Our target is a DUF2188 domain-containing protein from Rhodococcus.

Here is its sequence: MAANSAHVVWVSSSSWWKVTLNGIARDHKPVKAEAIASGRRLLKSVGGGELVIHNMDGSIAEKDTIAPGNDPSRIPG

We start from this 74-residue, two-helix minibinder: MSAKQIEAELNELLIGFRHLQVYANEVFAAHAAGERSPESDEKVRDIHEQLAYDRSRIAELRRELAEAKKKEAQ

Co-folded model of the target and the binder:
């Protein structure tokens, strides 16, 4: 029920892709592939979830299940 | 939608379009210099599709603006 959800959405008025996490905008990228990669990284960092990738017309193109990522080793103790 | 609103939307899109073109030139230059990979090929395809979408949307907004200006002049 409380699983994380990230969306990759085309913003036609600005010509870029917006990446949201749980309804909050977290990133934007000029190219779709980069926005998808950003969404995957975000989901991995928060324990995984579902990545919802939209077409340029707003319809859903794909939903991917993203597994949690490893904790960053650079975080101090 | 008023002519003023359409013009504002068109101007915002033109800014984004120009930024995408600059970014595209960097990607294309790297690609021509031999920095090719499946990932860069996908970015090139994305860029072409996005530029095509922008050009079509710009043309549509220009037509809508001309129509709105005519209606508001009457």
């Amino acid at each position: 029920m409380a699983a994380n959800s990230a969306h990759v959405v085309w913003v036609s008025s600005s010509s870029w892709w917006k990446v949201t996490l749980n309804g909050i905008a977290r990133d934007h990228k000029p190219v779709k592939a980069e926005a998808i990669a950003s969404g995957r990284r975000l989901l991995k960092s928060v324990g995984g979830g579902e990545l919802v990738i939209h077409n340029m017309d707003g319809s859903i193109a794909e939903k991917d299940t993203i597994a949690p990522g490893n904790d960053p080793s650079r975080i101090p103790g | 939608m008023s002519a003023k609103q359409i013009e504002a939307e068109l101007n915002e899109l033109l800014i984004g379009f120009r930024h995408l073109q600059v970014y595209a030139n960097e990607v294309f230059a790297a690609h021509a210099a031999g920095e090719r990979s499946p990932e860069s090929d996908e970015k090139v395809r994305d860029i072409h599709e996005q530029l095509a979408y922008d050009r079509s949307r710009i043309a549509e907004l220009r037509r809508e603006l001309a129509e709105a200006k005519k209606k508001e002049a009457q």

The site on the target combines nonpolar side chains (Trp10, Trp17, Pro30, Val31 and Met56), a serine-rich turn from Ser12 to Ser15, and the start of a helix at Lys32, Ala33 and Glu34. All the structures and binding effects we discuss are computed predictions, not laboratory measurements. Each step mutates the best design so far, and mutations carry forward only when I say so.

## Step 1: I47F

Ile47, on the binder's second helix, rests against target Val31. In the prediction, I47F appears severely detrimental to binding. No reliable binding arrangement emerges, perhaps because a phenyl ring needs more room than this spot offers.

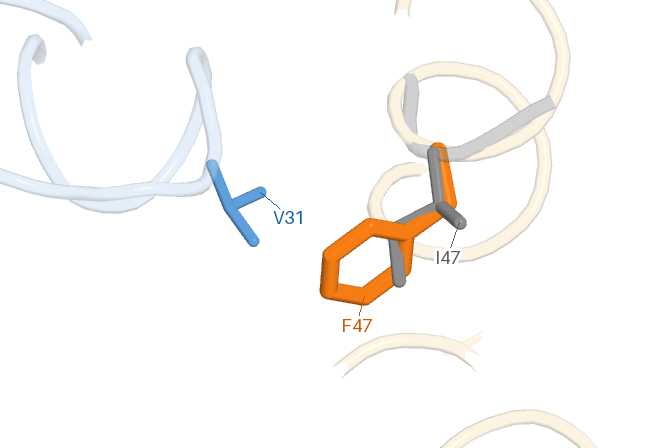
I47F beside target Val31, with the old side chain gray, the new one orange and the target blue. Each close-up shows one of several predicted models, with close polar atoms joined by dashes; the description keeps to bonds found in a majority of the models.

## Step 2: L13E, K43R, Q50N

Binder Leu13 grazes the serine turn, and Lys43 forms a salt bridge with target Glu34. Binder Gln50 nestles among the target's Trp10, Trp17 and Met56, hydrogen bonding to Trp17 and the backbone of Pro30 and Lys32. The modelled variant behaves as a badly compromised binder, with no dependable placement. The shorter asparagine may miss glutamine's partners, though any of the three mutations could contribute.

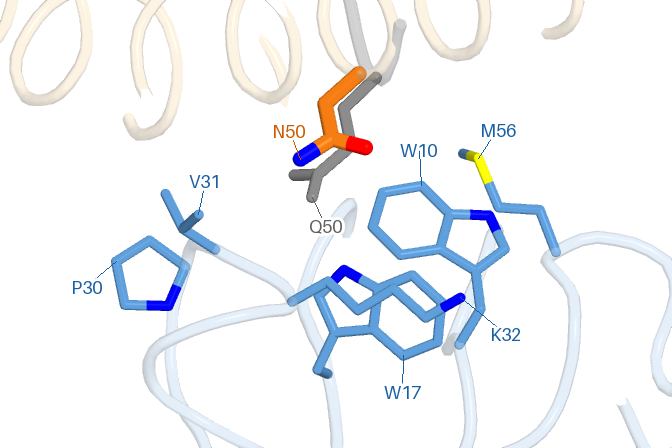
Q50N overlaid on the earlier pose, among target Trp10, Trp17, Pro30 and Lys32.

## Step 3: Y23H, E42M, D46N

Binder Tyr23 covers target Pro30 and Val31 and hydrogen bonds to Glu34. Binder Glu42 touches target Ala33, whose backbone bonds to binder Asp46. When these mutations are applied, contact with the target should weaken sharply. The complex becomes uncertain. One possible cause is losing aspartate's negative charge, which suits the start of a helix.

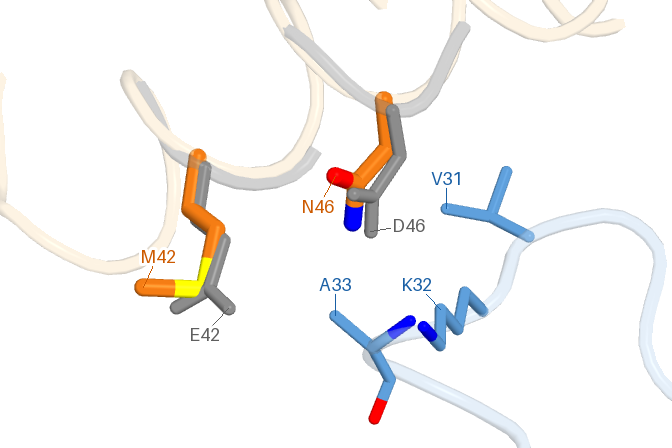
D46N and E42M overlaid on the earlier pose, near target Val31, Lys32 and Ala33.

## Step 4: Y53F

Tyr53, on the binder's second helix, lies against target Trp10 and Met56. Once Y53F is made, the predicted interaction is roughly preserved, and we keep tyrosine. Phenylalanine makes the same contacts, suggesting that the ring matters more than the hydroxyl.

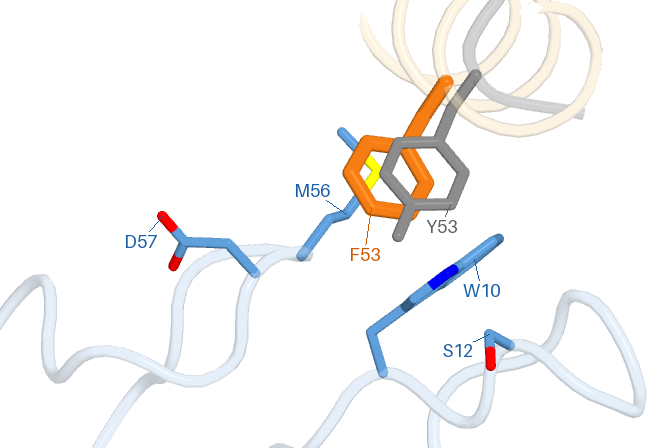
Y53F with target Trp10, Ser12, Met56 and Asp57.

## Step 5: E12L, G16N, Y23D

On the binder's first helix, Glu12 hydrogen bonds to target Ser14, Gly16 skims the serine turn, and Tyr23 bonds to target Glu34. The forecast for this trio: probable impairment, and a large one. No convincing complex forms. Among several possible causes, aspartate removes the ring covering target Pro30 and Val31 and may repel Glu34.

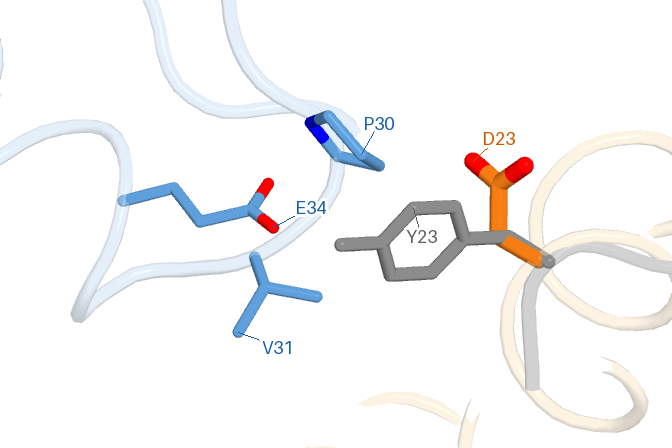
Y23D overlaid on the earlier pose, facing target Pro30, Val31 and Glu34.

## Step 6: H19R

His19, on the binder's first helix, has no consistent target contact. H19R appears beneficial to predicted binding, and we carry it forward. Arginine hydrogen bonds to the backbone of target Ser14 and lies against Trp16, so its length probably bridges a gap that histidine cannot. Binder Asp46 also gains contact with target Lys32, and binder Tyr53 with target Ser12.

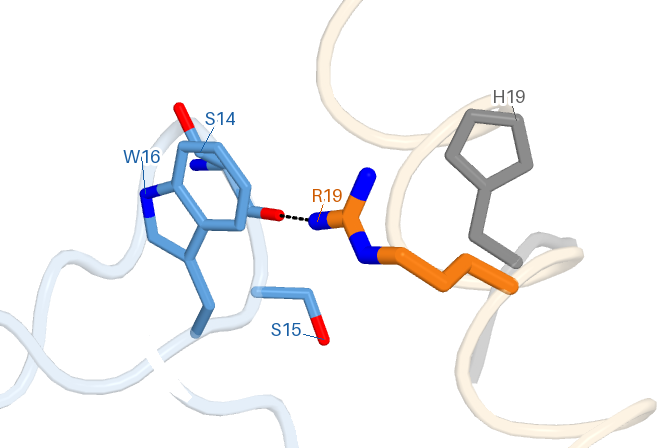
H19R beside target Ser14, Ser15 and Trp16.

## Step 7: L20A

Binder Leu20 only brushes target Ser15, Pro30 and Val31. Variant L20A behaves as a compromised binder in the prediction. Alanine still grazes the latter two, but binder Arg19 and Tyr23 lose their hydrogen bonds to the target, despite some new packing elsewhere. Leucine may help hold these neighbours in position.

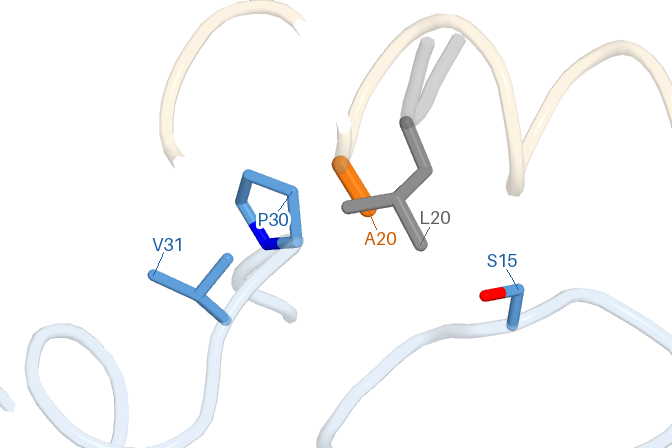
L20A near target Ser15, Pro30 and Val31.

## Step 8: K4A, E42A, S56K

Binder Lys4 and Ser56 make no lasting target contact, while Glu42 touches target Ala33. When these mutations are applied, predicted binding should persist about unchanged, and we do not keep them. The new Ala42 only skims target Ala33, and a backbone hydrogen bond between binder Leu13 and target Ser13 disappears, apparently at little net cost.

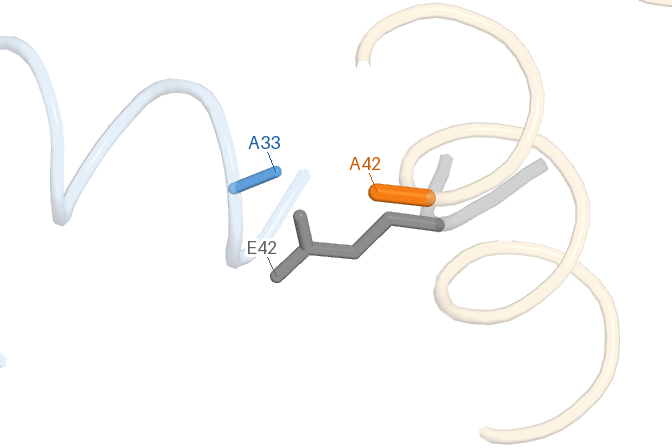
E42A beside target Ala33.

## Step 9: E12D, Q50M, D54S

Binder Glu12 and Asp54 hydrogen bond to target Ser14 and Ser15 respectively, and binder Gln50 to target Trp17 and nearby backbone. Once these mutations are made, the computed interaction is severely undermined, leaving no trustworthy arrangement. Methionine cannot reproduce glutamine's hydrogen bonds, and the other two replacements may fall short of their serines.

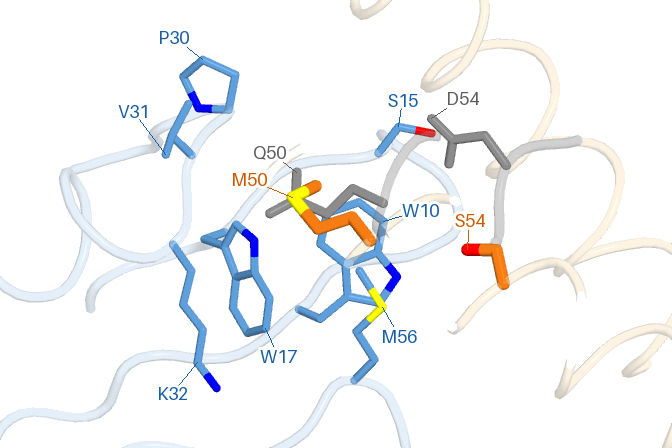
Q50M and D54S among target Trp10, Ser15, Trp17, Pro30 and Lys32.

## Step 10: K43Y

Binder Lys43 leans on target Val31 and pairs with the charge of Glu34. The prediction for K43Y on this target: probable heavy impairment. Tyrosine contacts target Val31, Ala33 and Glu34, even hydrogen bonding to the last, but the salt bridge is gone. Binder Leu13 and Arg19 also lose hydrogen bonds to the serine turn, so the bulky ring may shift the whole binder.

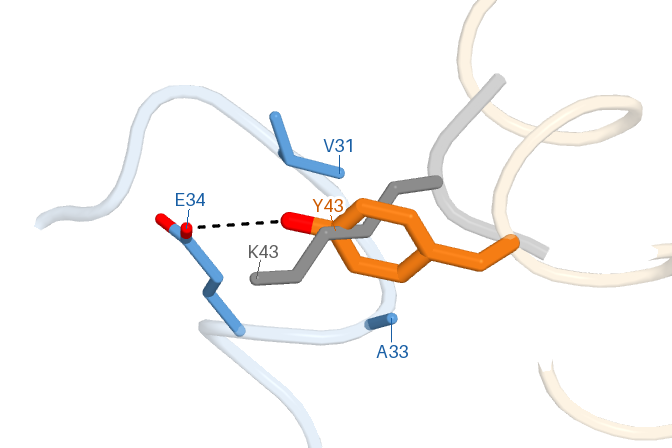
K43Y with target Val31, Ala33 and Glu34.

## Step 11: E9Y, K43R, E49L

Binder Glu9 has no regular target partner, Lys43 pairs with target Glu34, and binder Glu49 grazes target Met56. The computed variant behaves as a much poorer binder, with no settled position. Arginine keeps the positive charge, so either its shape or the accompanying mutations may be responsible.

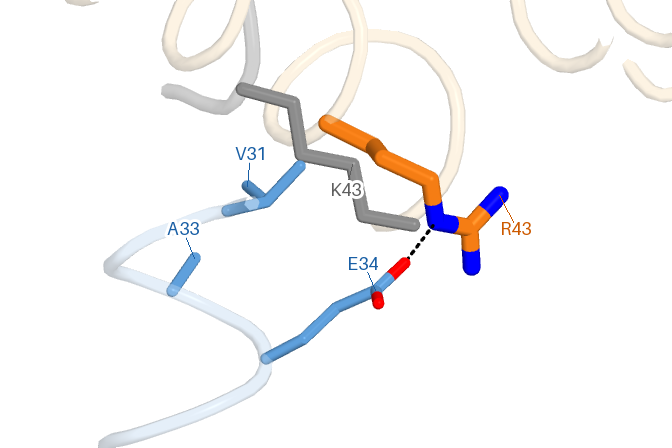
K43R near target Val31, Ala33 and Glu34.

## Step 12: E42A, S56K, K70A

Of Glu42, Ser56 and Lys70 on the binder's second helix, only Glu42 touches the target, at Ala33. When these mutations are applied, predicted binding should strengthen, and all three carry forward. None of the new residues holds a target contact, so contacts do not explain the gain. The set differs from step 8 only in having K70A instead of K4A.

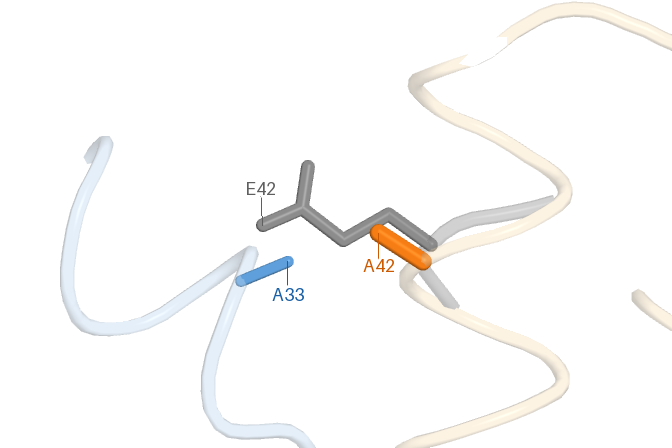
E42A next to target Ala33.

## Step 13: R19M, Y53W, D54S

Binder Arg19 and Asp54 hydrogen bond to the serine turn, while Tyr53 meets target Trp10, Ser12 and Met56. Once these mutations are made, the modelled interaction is greatly undermined. The binder cannot be placed reliably, plausibly because two links to the turn are disturbed while a larger ring must fit nearby.

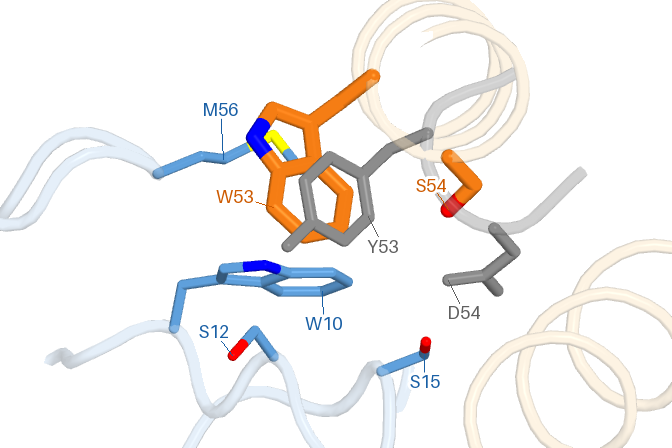
Y53W and D54S with target Trp10, Ser12, Ser15 and Met56.

## Step 14: E9I, L20R, D54N

Binder Glu9 brushes target Ser13, binder Leu20 skims target Ser15, Pro30 and Val31, and binder Asp54 bonds to target Ser15. The expected effect on binding: probable major impairment. No clear arrangement emerges. Arginine may fit poorly beside the nonpolar proline and valine, although its effect is not isolated.

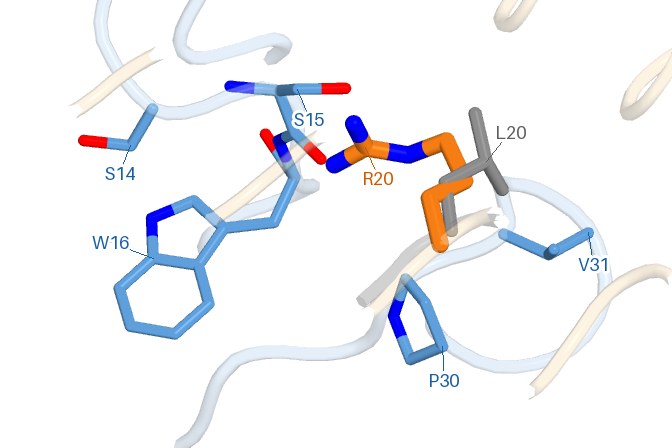
L20R overlaid on the earlier pose, near target Ser15, Trp16, Pro30 and Val31.

## Step 15: Y23H, D46W, Q50F

Binder Tyr23, Asp46 and Gln50 all hydrogen bond to the target's stretch from Pro30 to Glu34. This combination appears highly detrimental to computed binding, and no credible complex results. Large rings at binder positions 46 and 50 probably crowd the target's backbone while removing its hydrogen bond partners.

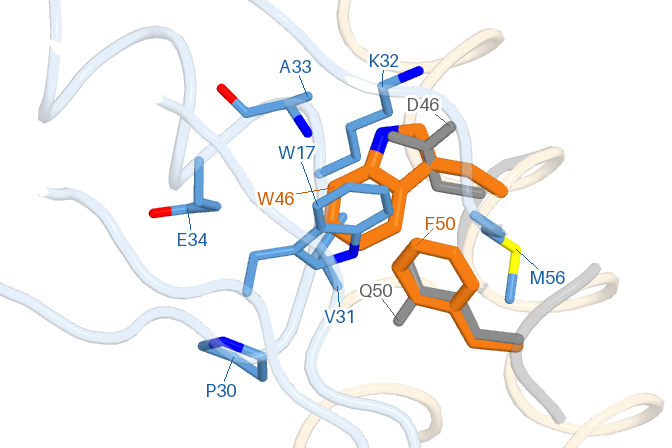
Q50F and D46W overlaid on the earlier pose, by target Trp17, Pro30, Lys32 and Ala33.

## Step 16: H31Y, E35D, S40L

The binder's His31, Glu35 and Ser40 lie in and around the loop joining its helices, without stable target contacts. The modelled variant behaves as an improved binder and becomes the best design so far. The new residues do not engage the target either. Binder Asp46 gains a hydrogen bond to the backbone of target Lys32, while binder Ile47 loses its packing against target Val31. The benefit may be indirect, through how the helices sit.

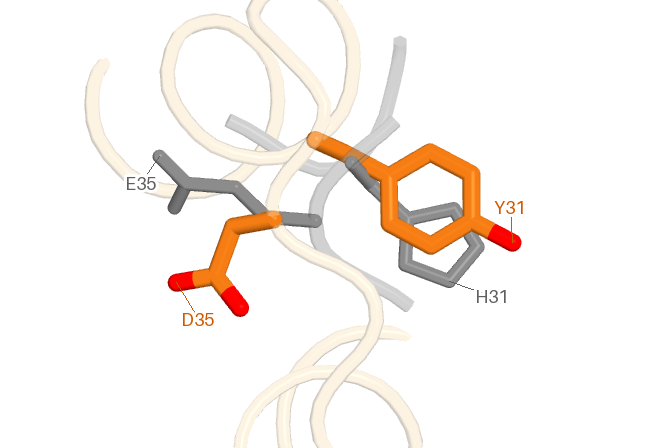
H31Y and E35D, with no target residue close enough to draw.

## Step 17: A42F, E49L, Y53W

Binder Ala42 grazes target Ala33. Binder Glu49 and Tyr53 both touch target Met56, and the tyrosine also reaches target Trp10 and Ser12. When these mutations are applied, binding is expected to weaken greatly. Phenylalanine finds no steady partner, leucine only brushes Met56, and tryptophan retains Met56 alone. Thinner packing across this patch is a likely cause.

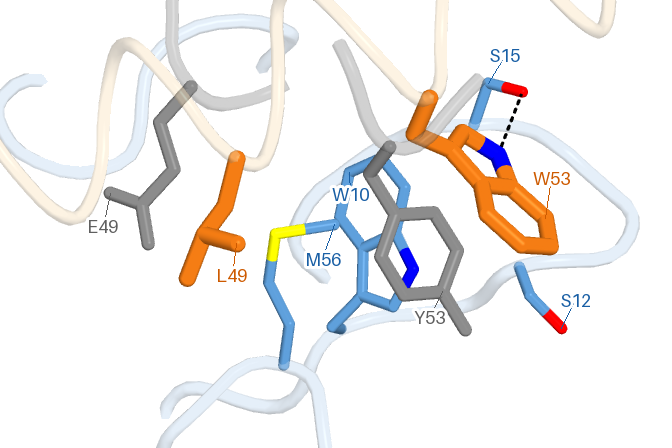
Y53W and E49L with target Trp10, Ser12, Ser15 and Met56.

## Step 18: G16S, R19V, E49L

Binder Gly16 skims the serine turn, Arg19 engages target Ser14 and Trp16, and binder Glu49 touches target Met56. Once these mutations are made, the predicted interaction is badly undermined, and the binder's position is uncertain. Valine lacks arginine's reach and hydrogen bonding, and serine may crowd the turn, but we cannot separate the three effects.

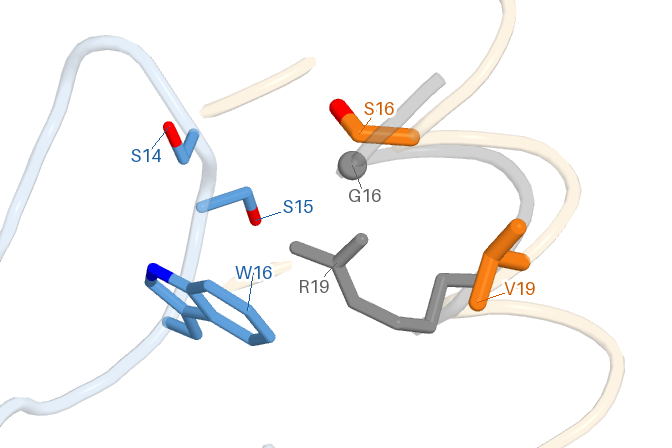
G16S and R19V overlaid on the earlier pose, beside target Ser14, Ser15 and Trp16.

## The design and its target

The best design overall comes from step 16 and carries H19R, H31Y, E35D, S40L, E42A, S56K and K70A. It is predicted to bind far better than the starting design, with a confidently modelled interface.

Here is its sequence: MSAKQIEAELNELLIGFRRLQVYANEVFAAYAAGDRSPELDAKVRDIHEQLAYDRKRIAELRRELAEAKAKEAQ

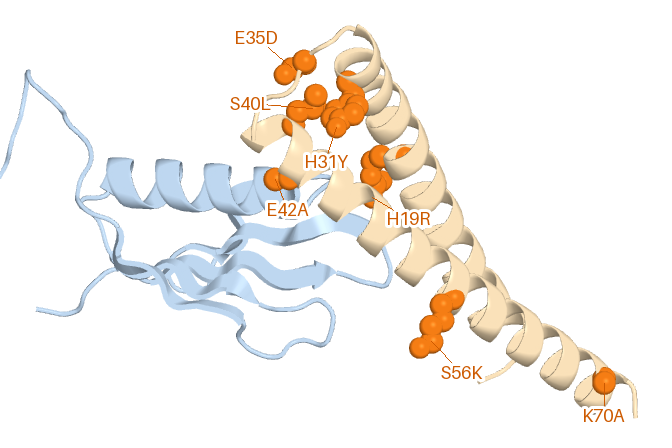
The final complex, with the target pale blue, the binder pale orange and side chains that differ from the start as orange spheres.

So what does this target want? On the binder's second helix, the predictions favor precisely placed polar groups. Gln50 bonds to target Trp17 and nearby backbone, binder Asp46 caps the target's helix, binder Lys43 pairs with target Glu34, and binder Asp54 bonds to target Ser15. Beside them, binder Glu49 meets target Met56, and either tyrosine or phenylalanine at position 53 covers target Trp10 and Met56.

On the first helix, they favor the long, hydrogen-bonding Glu12 and Arg19 along the target's serine turn, nonpolar Leu20 in support, and aromatic Tyr23 over target Pro30 and Val31. Binder positions outside the interface also seem worth varying.

The predictions argue most directly against phenylalanine at binder position 47, tyrosine at 43 and alanine at 20. They also discourage replacing the binder's Tyr23, Asp46, Glu49, Gln50 or Asp54, or putting tryptophan at 53, although that advice rests on mutations made in combination.